Scientist: The starting design is a minibinder against a Peptidase M15A C-terminal domain-containing protein.

The target: MDRQEIIDALKGYFGIGELVCDHIHARWGDHSWQFLDTDYLHCLLILRRDVLKVRMACNHGGHHQRGMRCNRCGLVLTKKRPYISAHVLGKAGDFTVEGMTAEQARGLIKANADKFPCRVRIEGGVSWLHFDVIDQVGVAEKVYEFRV

The design: SKAAALIKIVLFIYLQAYSQSRRSRRRESILVAFLINVIDIAAENGDDDLADEFEKLVSNRDDDNLGRLRRFLFKIMDKYLDKEDRKEFKKEFQ

How does it sit?

Colleague: Its second helix carries most of the interface: V32, A33, I36 and I39 meet a hydrophobic patch formed by target W28, F35, V88 and L89, while D40 forms salt bridges with target R27 and R72. The first and third helices add flanking contacts. All structures and outcomes here are computed, not measured.

Scientist: What about R to S at position 23, D to N at 40 and R to Y at 61?

Colleague: Predicted affinity falls sharply. The mutant has no reliable pose, so explanations are tentative. Binder loop residue R23 pairs with target D135, and neither that salt bridge nor those of D40 can survive with neutral side chains. Loop residue R61 sits near target R3, but removing that like charge does not rescue the combination.

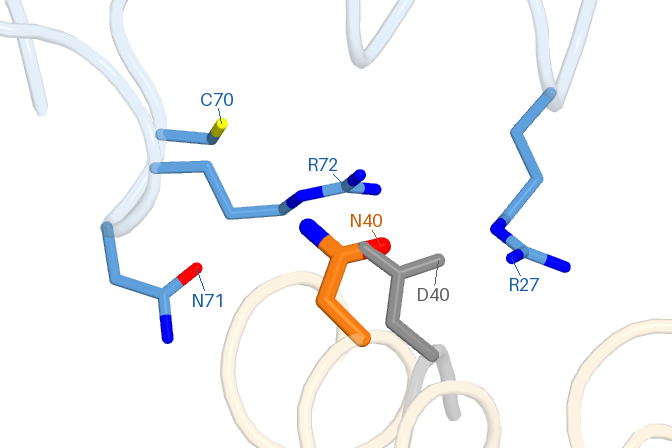
D to N at binder position 40, with the old side chain gray, the new one orange, and target R27, C70, N71 and R72 blue. Each close-up shows one of several predicted models, with close polar atoms joined by dashes; a bond that most other predictions lack is treated as absent in the text.

Scientist: R to K at position 23, V to A at 32 and D to G at 40?

Colleague: Predicted binding is much weaker, with no dependable placement. Lysine keeps the charge, but alanine offers target F35 less surface, and glycine may loosen the second helix.

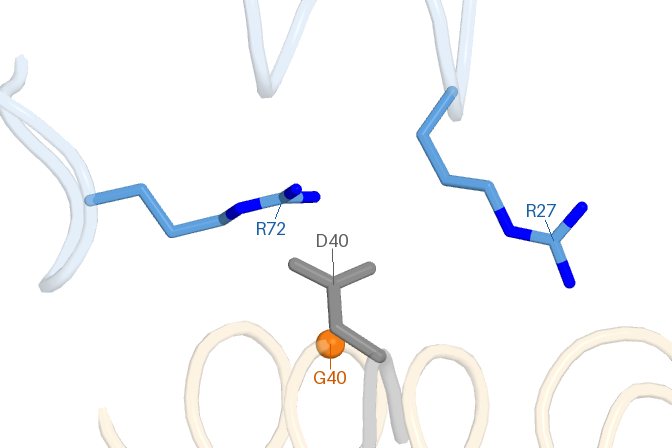
D to G at position 40, beside target R27 and R72.

Scientist: I to V at position 13, D to G at 40 and E to Y at 55?

Colleague: This underperforms in silico, and its pose is uncertain. Binder I13, in the first helix, only grazes the target. The likelier costs are losing D40 and replacing E55, which hydrogen-bonds to target H31 from the third helix.

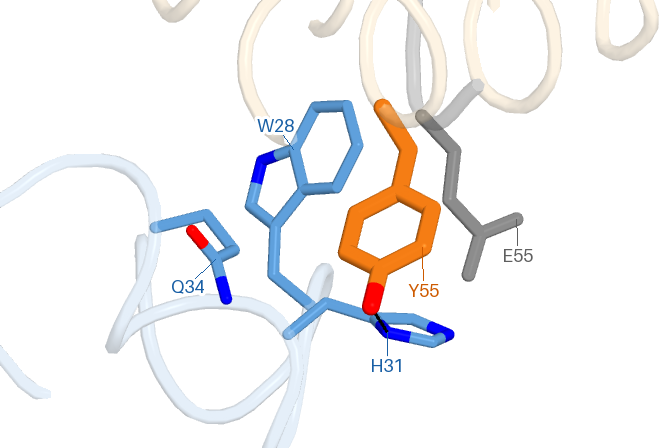
E to Y at position 55, near target W28, H31 and Q34.

Scientist: R to N at position 23, D to Q at 40 and A to G at 43?

Colleague: Predicted affinity falls, with no trustworthy pose. The salt-bridging charges are removed, and glycine may destabilize the second helix where A43 brushes target R27. The effects cannot be separated.

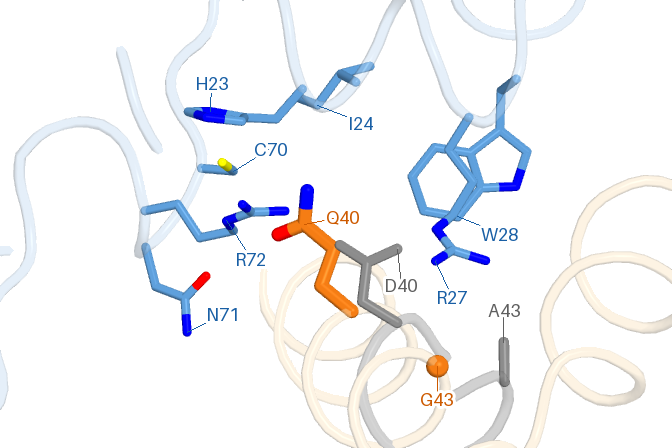
D to Q at position 40 and A to G at 43, near target R27, W28 and R72.

Scientist: I to T at position 13, D to K at 40 and V to S at 58?

Colleague: These are expected to reduce affinity greatly, and the placement is unresolved. Lysine would face target R27 and R72, plausibly repelling them, while serine offers less packing than the third helix's V58 gives target Q34.

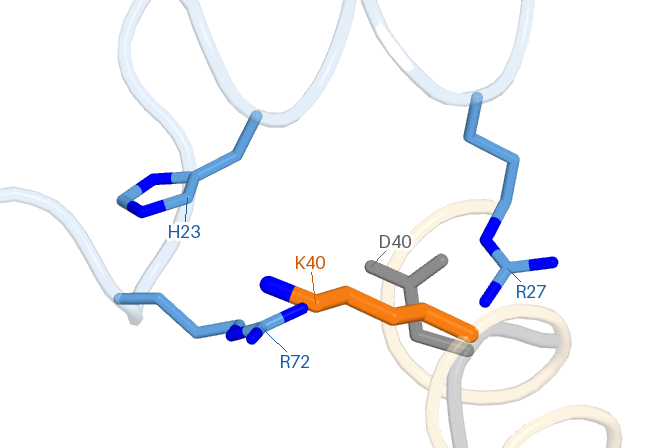
D to K at position 40, overlaid on the earlier pose, with target H23, R27 and R72.

Scientist: A to S at position 17, V to L at 32 and A to R at 33?

Colleague: The mutant badly underperforms in silico. No convincing pose emerges, but binder A33 nestles against target V88 and L89, where a long, charged arginine probably fits poorly. Leucine could also crowd target F35, whereas binder A17 hardly reaches the target.

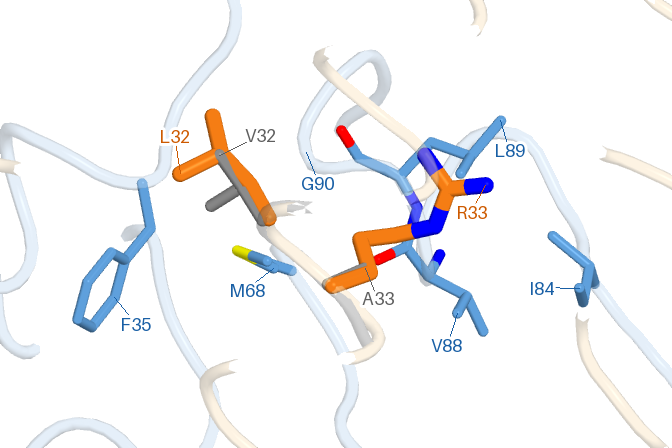
A to R at position 33 and V to L at 32, overlaid on the earlier pose, with target F35, V88 and L89.

Scientist: R to Y at position 26, I to V at 30 and D to Q at 40?

Colleague: Predicted affinity rises sharply, making this the incumbent. All lie in the second helix. Q40 trades the aspartate's salt bridges for packing on target C70 and R72, V30 keeps contact with target L89, and position 26 shifts from skimming target I134 and D135 to skimming L89. Binder A17, I36 and V58 gain packing on target I84, W28 and F35 respectively, suggesting better seating. Glutamine also appeared in a weaker-ranked mutant, so it cannot take sole credit.

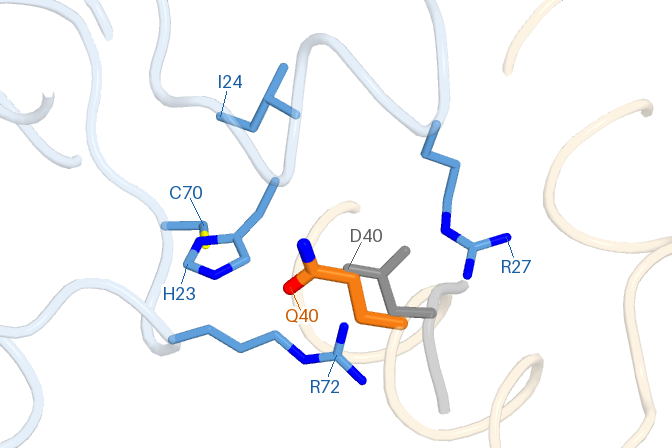
D to Q at position 40, with target R27, C70 and R72.

Scientist: On that incumbent, V to A at position 32, F to R at 72 and I to A at 76?

Colleague: Predicted binding is weaker. Position 32 loses its hold on target F35, and binder F54 leaves target W28 and F35. The other substitutions lie in the fourth helix, without steady target contact, so any effect is probably indirect.

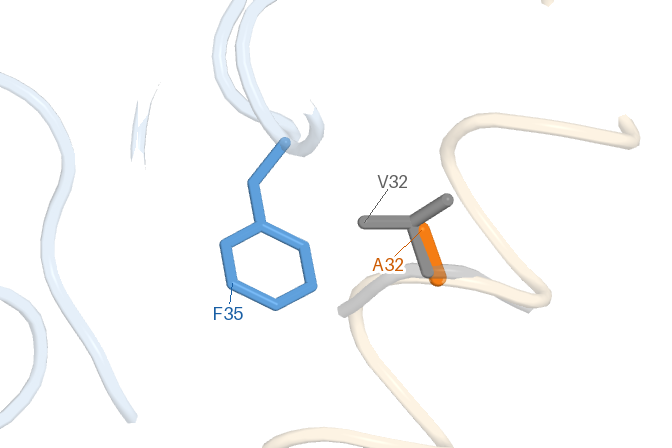
V to A at position 32, beside target F35.

Scientist: A to Q at position 17, D to S at 48 and E to R at 55?

Colleague: Predicted affinity drops steeply. Q17 still packs on target I84, and R55 on W28 and H31, but the third helix loses the salt bridge from D48 to target R27. Removing acids and adding arginine near R27 is plausibly unfavorable. Binder V30, I36 and V58 also lose packing.

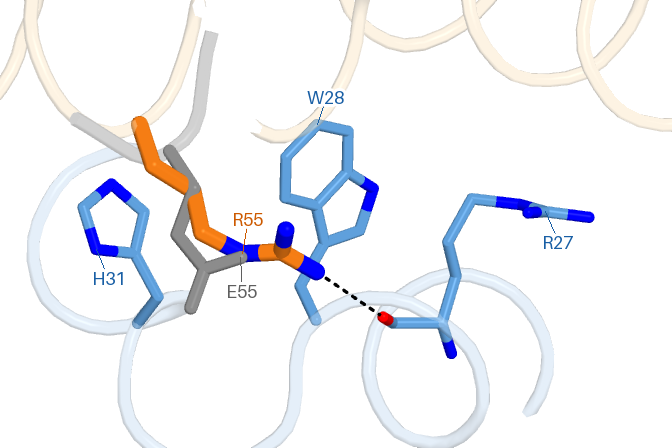
E to R at position 55, with target R27, W28 and H31.

Scientist: Y to F at position 14, E to Y at 55 and S to G at 59?

Colleague: Together they are expected to reduce affinity substantially. Without the hydroxyl, position 14 in the first helix loses its hydrogen bond to target N71, though it packs on I84 and V88. Binder Y55 keeps target H31 but loses W28, as does I36. G59 still grazes target Q34 but may weaken the third helix.

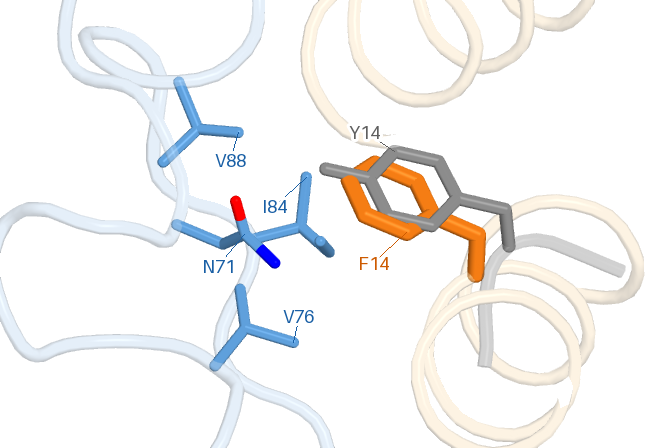
Y to F at position 14, with target N71, I84 and V88.

Scientist: I to G at position 13, Q to S at 40 and D to W at 48?

Colleague: It underperforms the incumbent in silico. Glycine gives up packing on target P82 and I84, serine seems too short to pack on C70 and R72, and tryptophan cannot replace the salt bridge to R27.

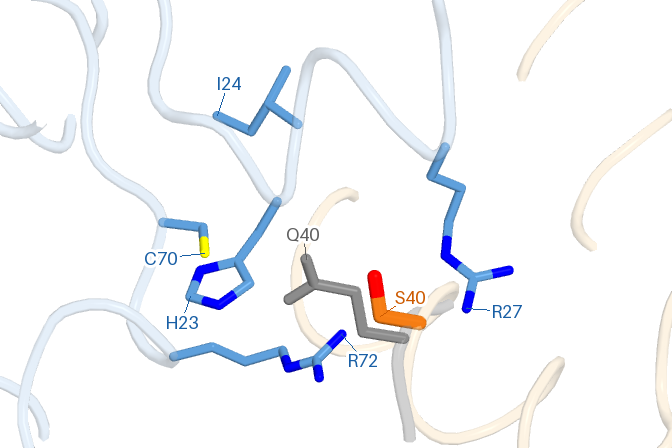
Q to S at position 40, with target R27, C70 and R72.

Scientist: A to T at position 33, Q to I at 40 and E to H at 44?

Colleague: Predicted binding is far weaker, and the pose is unreliable. Histidine removes the acid that pairs with target R72 from position 44. Threonine and isoleucine, branched near the backbone, may also suit the second helix poorly.

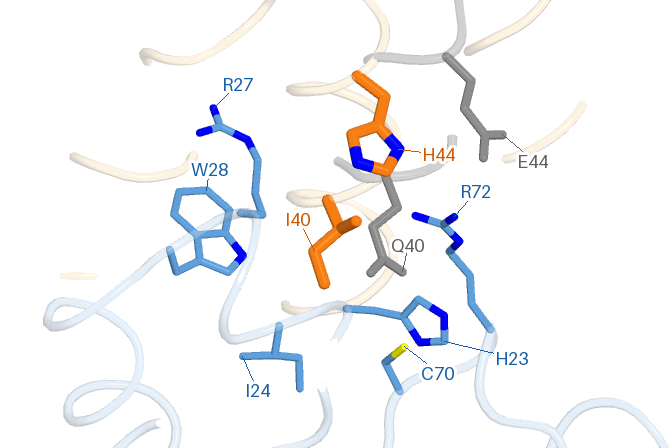
Q to I at position 40 and E to H at 44, near target R27, C70 and R72.

Scientist: Y to K at position 26, E to V at 55 and D to V at 62?

Colleague: Predicted affinity plunges, leaving no credible pose. Valine cannot make E55's side-chain hydrogen bond to target H31, which may matter. Binder Y26 has little contact to lose, and removing the loop's D62 from near target D2 should, if anything, ease repulsion.

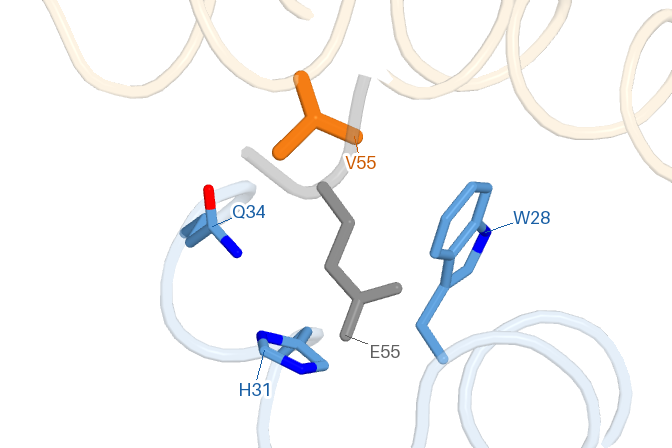
E to V at position 55, with target W28, H31 and Q34.

Scientist: I to A at position 13, Y to L at 14 and R to H at 25?

Colleague: Predicted affinity is essentially unchanged, and the incumbent stays. A13 retains target P82, while L14 and H25, the latter in the second helix, make no steady contact. Binder F34 gains target I84, perhaps compensating. Y14's hydrogen bond thus looks dispensable, which points toward position 55 or 59 in the earlier mutant lacking it.

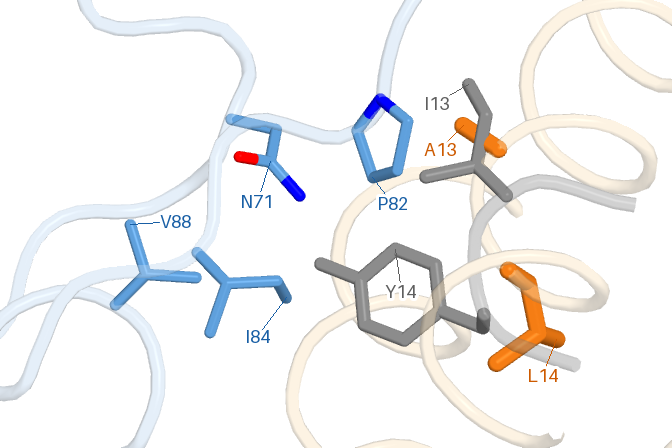
I to A at position 13 and Y to L at 14, with target N71, P82 and I84.

Scientist: I to L at position 36, F to R at 72 and Y to I at 80?

Colleague: This strongly outperforms the incumbent in silico and replaces it. Leucine keeps isoleucine's packing on target I24, W28 and F35 and also reaches M68 and C70, suggesting its shape fills the hydrophobic patch better. Binder S21 and R25 gain contacts, although F54 loses packing. The fourth-helix substitutions make no steady contact, but could contribute through the fold.

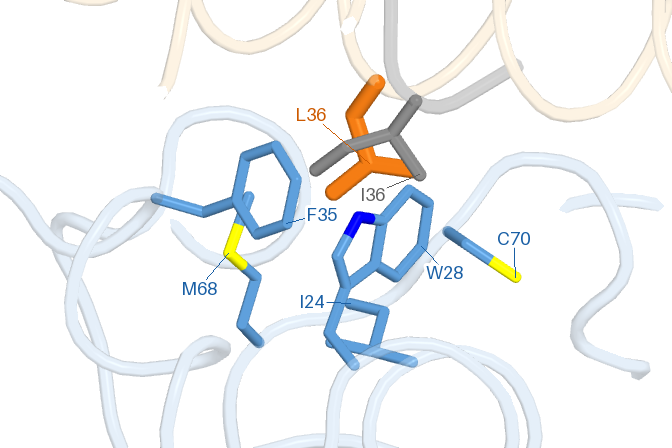
I to L at position 36, among target I24, W28, F35, M68 and C70.

Scientist: Which design is best overall?

Colleague: That one, with far stronger predicted binding than the start and a confidently modelled interface. It carries binder Y26, V30, L36, Q40, R72 and I80.

Its sequence: SKAAALIKIVLFIYLQAYSQSRRSRYRESVLVAFLLNVIQIAAENGDDDLADEFEKLVSNRDDDNLGRLRRRLFKIMDKILDKEDRKEFKKEFQ

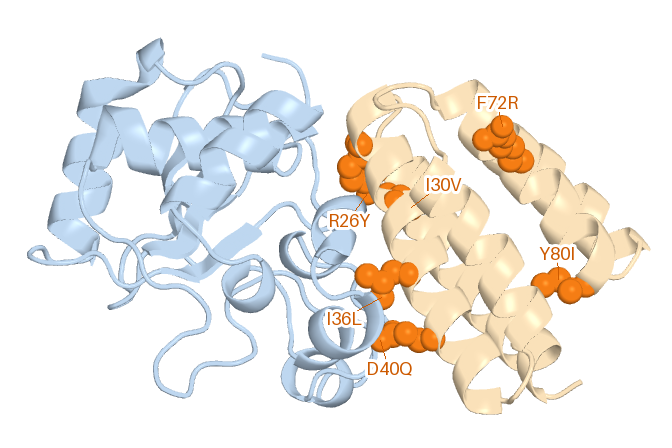
The final complex, target pale blue and binder pale orange, with side chains differing from the start as orange spheres.

Scientist: What does this target want from a binder?

Colleague: The predictions favor a hydrophobic second-helix face: leucine at 36 in the patch around target W28 and F35, valine at 32 and isoleucine at 39 alongside, and compact V30 and A33 against target L89. Around it, they favor glutamine at 40 against target C70 and R72, acids at 44 and 48 toward the target's arginines, glutamate at 55 near target W28, and arginine at 23 near target D135. Positions 13 and 14 look more tolerant.

They disfavor bulk at 33, shrinking 32, positive charge near target R27 and R72, and glycine in interface helices. Since substitutions always come in groups, each preference remains an inference.